# Minibinder design against a Spirochaetota Rrf2 family regulator

The target is an Rrf2 family transcriptional regulator from an unclassified member of the Spirochaetota.

Target sequence, possibly a single domain: MKMPTKLRYGLRFMANIAEYYGRNELISISHIAEEEQISNKYLEQIISSFVKAGFIKGNRGKGGGYKLIKDPKKISIYDISSALGEDMTFVPCVRGVKNCYRKAKKRCAVGDFWHEMSDQVVDLMKNRSLNDLLVKN

Starting binder sequence: GRFPFRFPPNSRLGRRLNRAVDAAVNRGDFDPAARLARELSDDPFQPFAIALQIILLVLGRDPDPVDSLRS

Predicted complex (target, then binder):
């Protein structure tokens, strides 16, 4: 029912920190947590993923902070989703016929529809960048 | 250009989804997609609702601006 929580919060975090790209500033977790109304628990998980992906750099703890180190024009929404480990397969059978809840032996018309939908969503995500989410005056 | 995102058009549901996305992309009218996502939130249509919500989010529109995990 609800959208993927980690993707939603990941995009909010990345868009926030991207506003400071090129300003040579470290932005604290507490600042972003308060500004975006995201729990510190979720931010810590998200930050770990984005450090591993090479999008942000910094350190934890009091007096620490993070900055975006990759150009927001070069980070797709798909790259963010991938860094968070989000799976855009909406039903098990998109991963293969052995995962079909209907126990089909080959791809069926319903499975083909879901596969194509997943591909369309992935294509949309690959064609939009973090820079496209930034608020501009 | 026009954004060419299309759900597979070979079903009534696919065509409804495409119309909702077209309204959002080409007219800036996010209400049809938000309403359709609410209509589809029950299983087995929940994956369509999630897909619509992701599409809106990627287009820079948060369909649920309040999602509190602070409790």

All structures and binding effects described here are computed predictions, and however plausible they look, none has been measured.

## 1. Pro44→Glu

Binder Pro44, in helix 3, has no stable contact with the target. Swapping it for glutamate is predicted to be harmless. Glu44 finds no partner either, which probably explains the indifference, although binder Pro47 slips off target Phe90. The starting design remains the baseline.

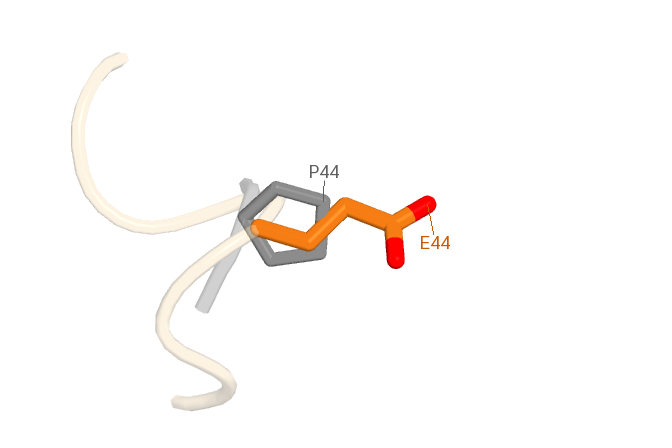
Pro44→Glu, with the old side chain in gray and the new in orange; target residues, blue in these close-ups, are too distant to appear. In every panel, a dashed line is a polar contact in that particular model; a bond that most other predictions lack is treated as absent in the text.

## 2. Pro47→Leu

Binder Pro47, also in helix 3, rests against target Phe90, Val91 and Trp114. Leucine here is predicted to be harmful and is not kept. The variant has no reliable modelled placement. Since leucine suits a hydrophobic patch chemically, fit or backbone shape may be the problem.

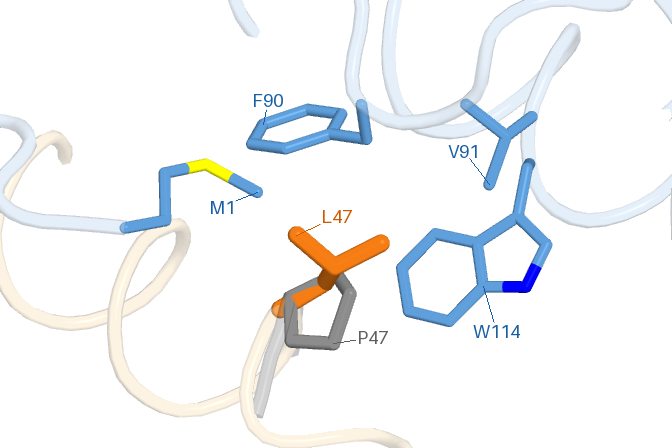
Pro47→Leu beside target Phe90, Val91 and Trp114.

## 3. Leu57→Trp and Leu59→Ser

In binder helix 3, Leu57 lies against target Leu7 and Arg8, while Leu59 grazes target Arg128. The pair is predicted to be harmful, so the baseline stands. Where this variant sits is uncertain. Tryptophan may be too bulky, or serine may remove useful hydrophobic surface.

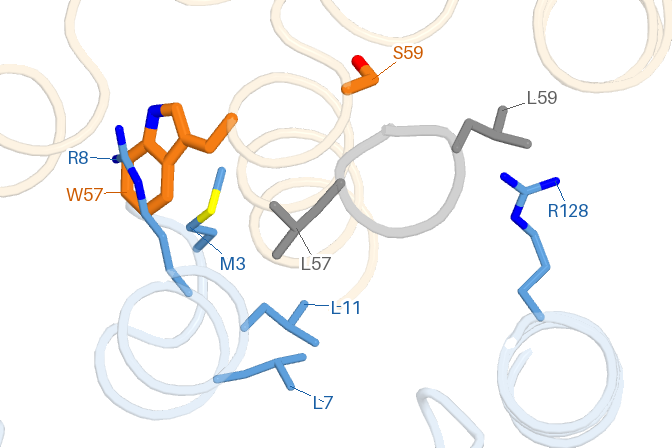
Leu57→Trp and Leu59→Ser with target Leu7, Arg8, Leu11 and Arg128.

## 4. Asp67→Glu

Binder Asp67, in helix 4, only brushes target Arg8 and Tyr9. Though it preserves the charge, the swap is predicted to be harmful and is dropped. No dependable complex emerges, and the faint original contacts do not explain why.

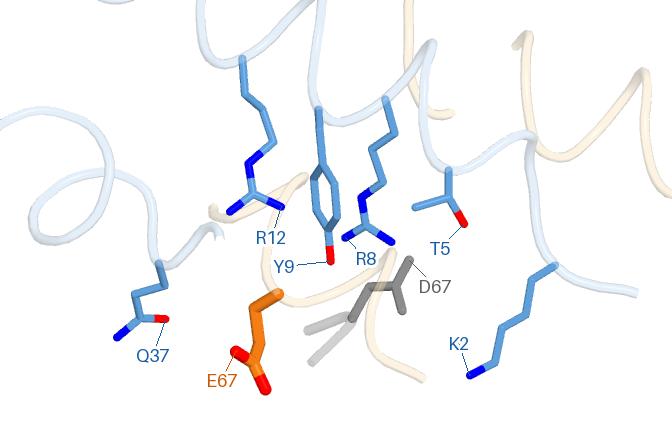
Asp67→Glu near target Arg8, Tyr9 and Arg12.

## 5. Pro8→Ile

Pro8 sits in a binder loop, touching target Phe113. Isoleucine is predicted to be harmful, and proline stays. The binding arrangement becomes uncertain, perhaps because the proline ring helps shape the loop.

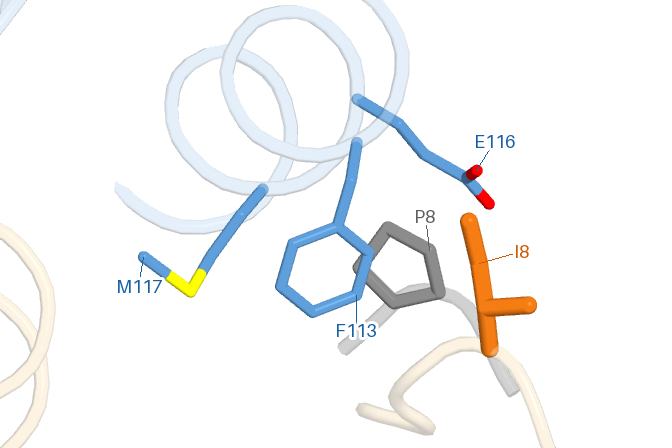
Pro8→Ile beside target Phe113, Glu116 and Met117.

## 6. Asp67→Gly

This swap removes the side chain of binder Asp67, with its light touch on target Arg8 and Tyr9. The predicted effect is harmful, leaving the baseline unchanged. The variant cannot be placed with confidence. Glycine's flexibility could loosen helix 4, though that would not account for the glutamate result.

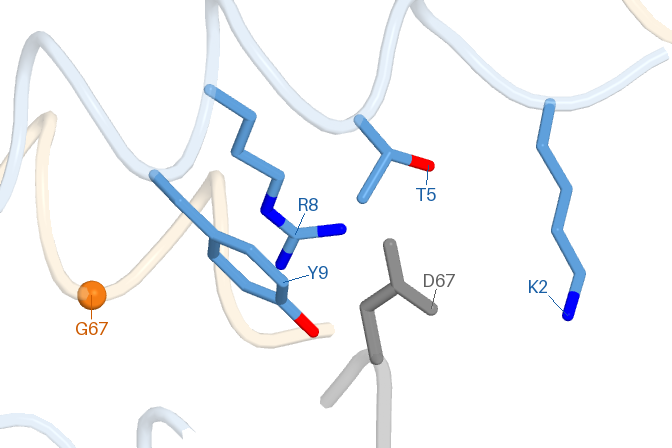
Asp67→Gly near target Lys2, Arg8 and Tyr9.

## 7. Arg70→Lys

Arg70, in the binder's tail, leans on target Gln37. Lysine is predicted to be harmless but is not adopted. It has no lasting contact, which suggests that the one with Gln37 is dispensable. Elsewhere, binder Ile54 gains target Val121 and binder Pro47 loses target Phe90.

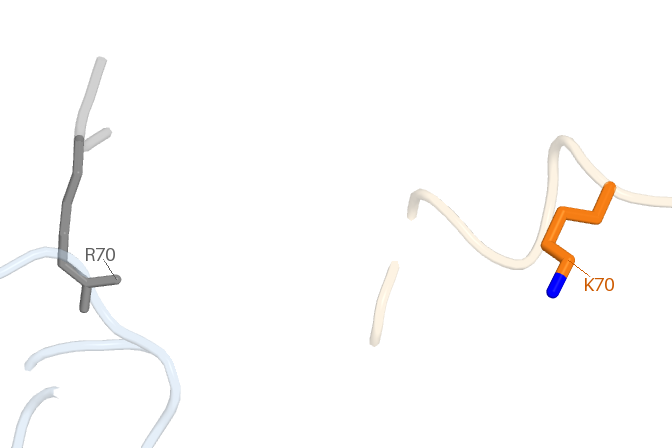
Arg70→Lys, with no target residue near enough to draw.

## 8. Ile50→Tyr and Leu57→Arg

Both positions are in binder helix 3, where Ile50 skims target Lys2, Pro4 and Phe90, and Leu57 meets target Leu7 and Arg8. Together the swaps are predicted to be harmful, and neither is kept. The model gives no trustworthy arrangement. Tyrosine might crowd the interface, or the new arginine might repel target Arg8.

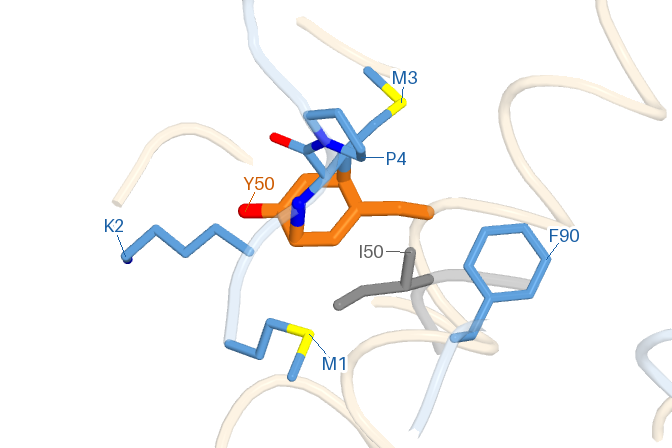
Ile50→Tyr among target Lys2, Pro4 and Phe90.

## 9. Asp67→Phe

An aromatic ring replaces binder Asp67, which lies just within reach of target Arg8 and Tyr9. This is predicted to be harmless, and the baseline keeps aspartate. Phe67 settles against target Arg12, possibly making up for what is lost. Negative charge therefore seems inessential here in this design.

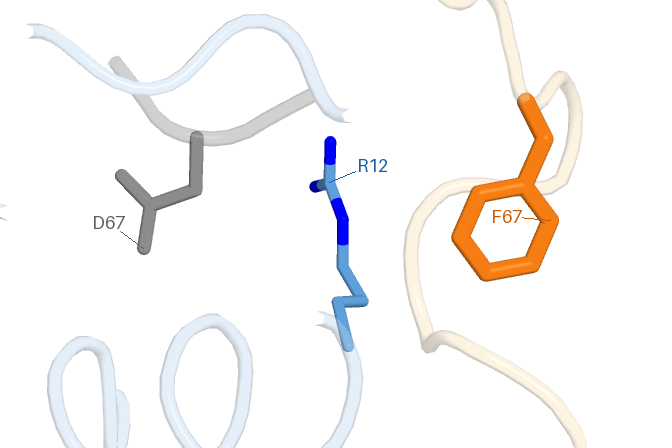
Asp67→Phe beside target Arg12.

## 10. Ile50→Thr and Ile54→Thr

Binder Ile50 lightly touches target Lys2, Pro4 and Phe90, and Ile54, a helical turn away, presses on target Pro4 and Phe90. The double swap is predicted to be helpful and becomes the baseline.

Thr50 now rests on target Phe90, while Thr54 only grazes it and its neighbors, including Val121. Binder Leu59 gains target Leu124, but binder Ala51 and Val58 lose their packing against target Met117 and Arg128, respectively. Threonine is branched like isoleucine but smaller, so it may let helix 3 seat more comfortably. This variant cannot show which swap matters more.

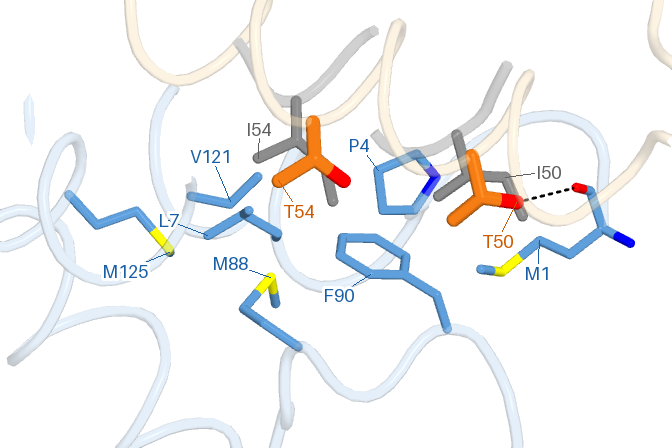
Ile50→Thr and Ile54→Thr with target Pro4, Met88, Phe90 and Val121.

## 11. Pro47→Thr

Binder Pro47 faces the patch of target Phe90, Val91 and Trp114. Threonine is predicted to be very harmful and is discarded. No convincing complex is modelled. A polar hydroxyl may suit this greasy surface poorly, and as with leucine, proline's backbone constraint is lost.

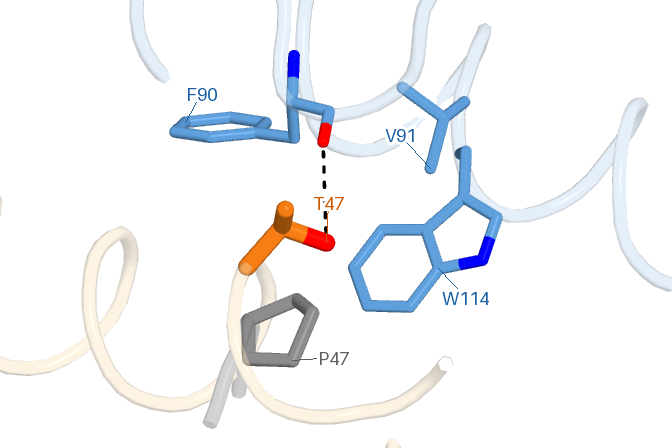
Pro47→Thr against target Phe90, Val91 and Trp114.

## 12. Leu17→Val, Pro44→Glu and Ser68→Asp

These binder residues lie in helices 1, 3 and 4, respectively, and none holds a steady target contact. The combination is predicted to be helpful, and all three swaps enter the baseline.

The binder shifts on the target. Val17 reaches target Phe113 and Glu44 lies against target Trp114, while Asp68 stays free. Binder Phe7, Pro8 and Leu13 gain target Gln120, Glu116 and Phe113, respectively. In exchange, binder Phe5 leaves target Met117, Phe48 leaves target Phe113 and Leu59 leaves target Leu124. Bringing helix 1 onto the aromatic patch may explain the gain. No single swap can be credited, and Glu44 alone made no difference earlier.

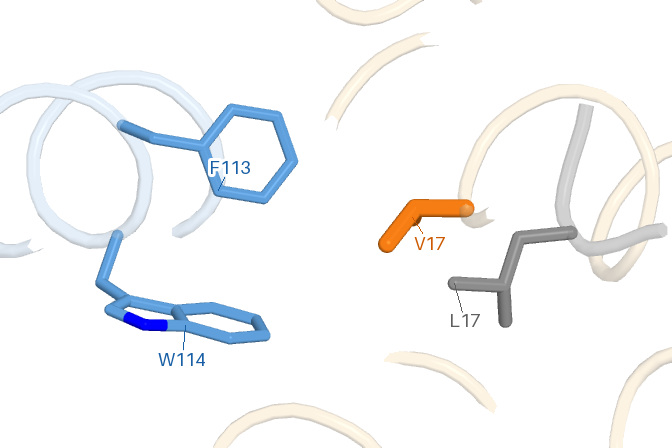
Leu17→Val near target Phe113 and Trp114.

## 13. Pro47→Leu

In the current baseline, binder Pro47 touches target Val91 and Trp114. This time leucine is predicted to be harmless, though it is not carried forward. Leu47 keeps both contacts and adds target Phe90, while binder Phe3 loses target Leu124. The intervening swaps may have made room for it, so proline itself is not always required.

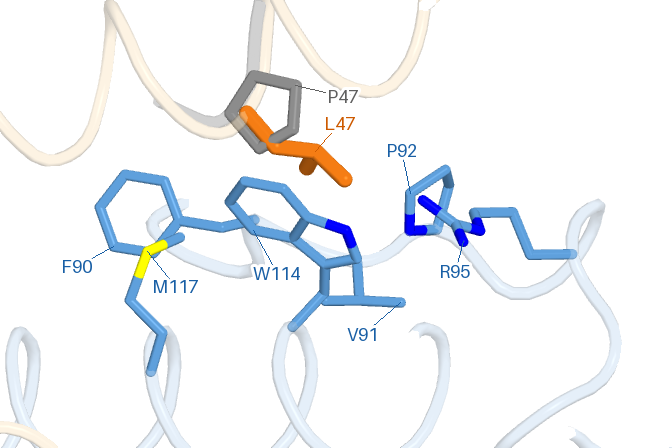
Pro47→Leu with target Phe90, Val91, Trp114 and Met117.

## 14. Gln53→Glu

Binder Gln53, in helix 3, lies along target Met3 and Pro4. Glutamate is predicted to be helpful and joins the baseline.

Glu53 forms salt bridges with target Lys2 and Arg8, and hydrogen bonds with both the side chain and backbone of target Thr5. Binder Ala49, Thr54 and Pro63 also gain contact with target Lys2, Phe90 and Arg8, respectively. The likely reason is that glutamate, at nearly the same size as glutamine, supplies a negative charge to match the target's basic N-terminal region.

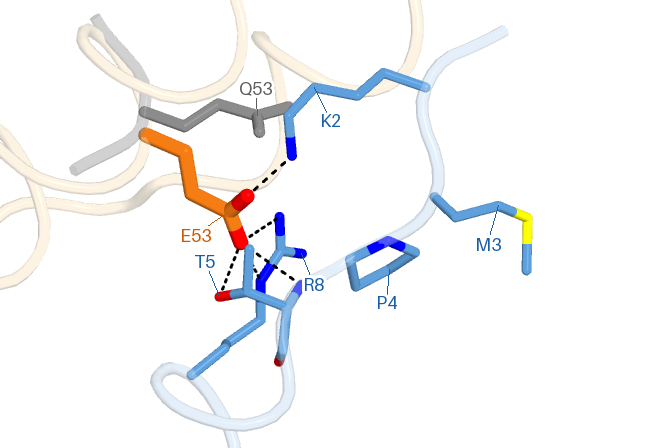
Gln53→Glu among target Lys2, Thr5 and Arg8.

## 15. Phe5→Leu, Pro8→Tyr and Asp67→Thr

The binder's loop residues Phe5 and Pro8 touch target Gln120 and Glu116, respectively. Binder Asp67 by now has a salt bridge to target Arg8 and a backbone-to-backbone hydrogen bond with target Lys2. This variant is predicted to be strongly harmful and is set aside.

The binder moves, leaving Leu5 barely reaching target Val110, Tyr8 against target Val110 and Phe113, and Thr67 without a partner. Binder Leu13 and Val17 come off the target's aromatic patch, although binder Phe48 regains target Phe113. Losing either the helix 1 packing or the Asp67 interactions could be responsible.

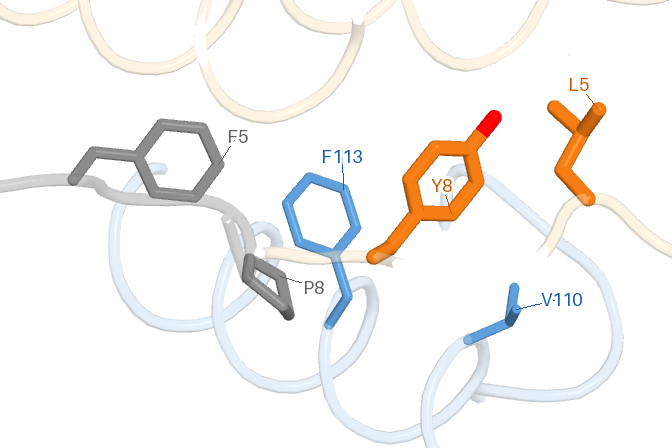
Phe5→Leu and Pro8→Tyr near target Val110 and Phe113.

## 16. Phe48→Val and Leu57→Gln

In binder helix 3, Phe48 sits on target Trp114, and Leu57 nestles against target Leu7, Arg8 and Leu11. The prediction is that the pair is very harmful, so the baseline holds.

Val48 still touches target Trp114, but Gln57 retains only target Arg8. Binder Glu44 loses target Trp114, and both binder Ala49 and the Glu53 salt bridge disengage from target Lys2. Reduced hydrophobic coverage is a plausible cause, though the two swaps cannot be separated.

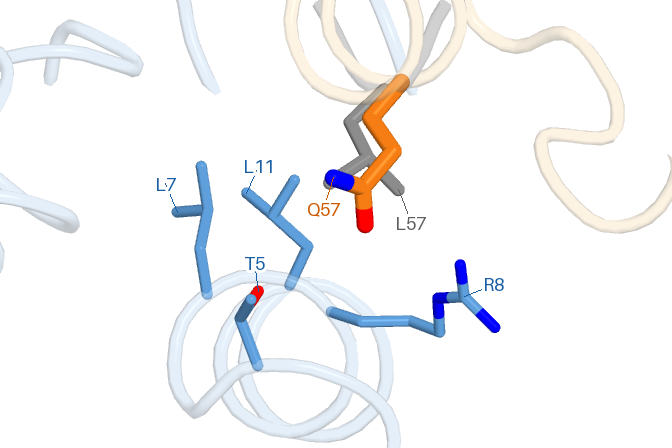
Leu57→Gln beside target Leu7, Arg8 and Leu11.

## 17. Thr54→Ile

Binder Thr54 now fits against target Phe90, Val121 and Met125. Restoring the original isoleucine is predicted to be harmful, and threonine stays.

Ile54 keeps target Val121 and Met125 but not Phe90. Binder Glu53 loses its hydrogen bonds to target Thr5, and binder Ala49 leaves target Lys2. The larger side chain probably nudges helix 3 out of place. This single swap supports a role for Thr54 itself, at least alongside Glu53.

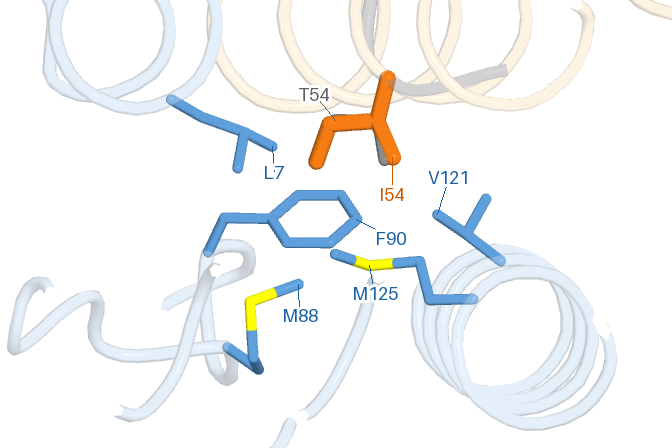
Thr54→Ile among target Phe90, Val121 and Met125.

## 18. Phe3→Arg

Phe3, in the binder's N-terminal loop, touches target Leu124. Arginine is predicted to be harmless and is not retained. Arg3 makes no stable contact, suggesting that this peripheral packing contributes little.

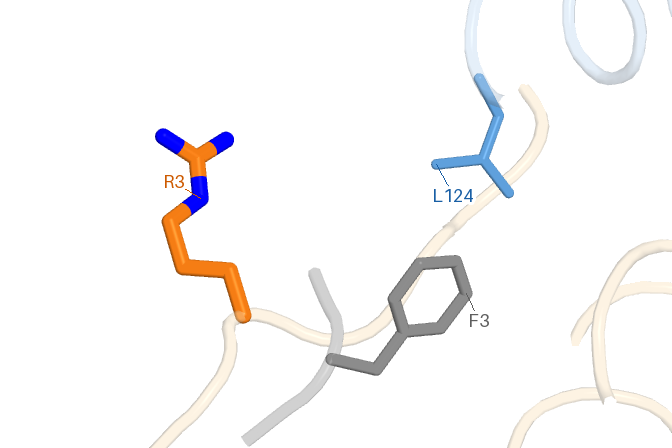
Phe3→Arg near target Leu124.

## 19. Gly14→His and Leu59→His

Binder Gly14, in helix 1, just reaches target Phe113, and Leu59, in helix 3, rests on target Arg128. Introducing both histidines is predicted to be harmful, and the baseline is unchanged.

His14 lies against target Phe113, but His59 only brushes target Arg128. Binder Phe5 and Phe7 gain target Met117 and Glu116, respectively, while binder Thr54 loses target Phe90. Looser seating of helix 3 may outweigh the added contacts, with neither swap clearly to blame.

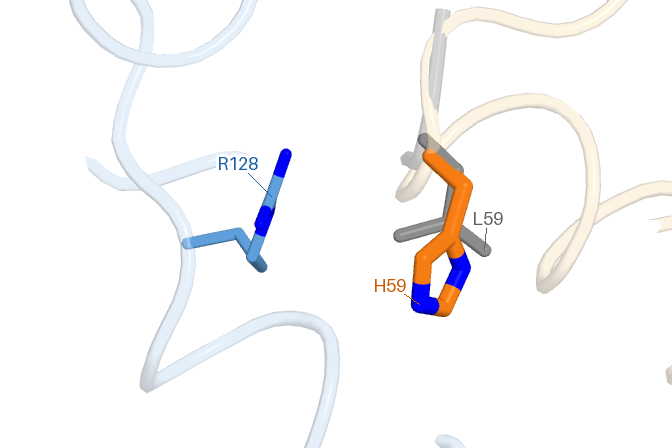
Leu59→His beside target Arg128.

## The final design

The best design is the baseline reached in variant 14, carrying Leu17→Val, Pro44→Glu, Ile50→Thr, Gln53→Glu, Ile54→Thr and Ser68→Asp. It is predicted to bind far better than the start, and its interface is modelled with confidence.

Final binder sequence: GRFPFRFPPNSRLGRRVNRAVDAAVNRGDFDPAARLARELSDDEFQPFATALETILLVLGRDPDPVDDLRS

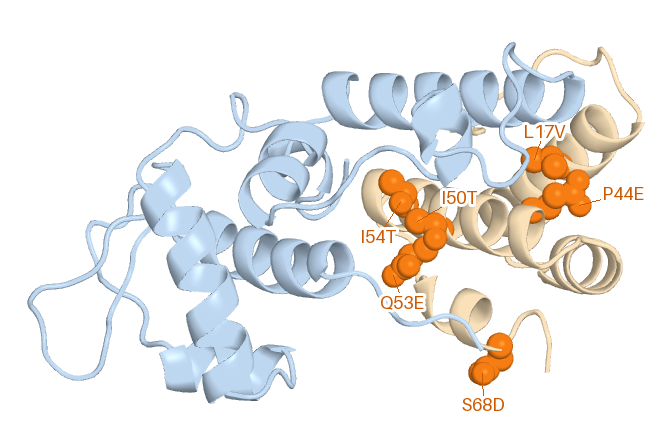
The final complex, with the target pale blue, the binder pale orange and side chains that differ from the start as orange spheres.

## What the target wants

The predictions favor a binder whose helix 3 covers the target's hydrophobic surface with closely fitting side chains. Binder position 47 needs a nonpolar residue against target Phe90 and Val91: proline, or leucine in the later setting. Small threonines suit binder positions 50 and 54 around target Phe90, with the clearer evidence at 54. Binder Phe48 covers target Trp114, Leu57 meets target Leu7 and Leu11, and Ile55 and Val58 lie against target Leu124. The binder's helix 1 adds nonpolar Leu13 and Val17 at target Phe113.

Near target Lys2 and Arg8, the predictions favor acidic side chains. Binder Glu53 is the best-supported example, and binder Asp64 and Asp67 also pair with target Arg8.

Swaps to avoid include threonine at binder position 47, isoleucine at 54 alongside Glu53, and glutamate or glycine at 67, though those two were tried only on the starting design. Binder Pro8, Leu57 and Leu59 are best left alone, since every variant replacing them is predicted to be harmful, although the leucines were never changed singly. Binder positions 3 and 70 appear more forgiving.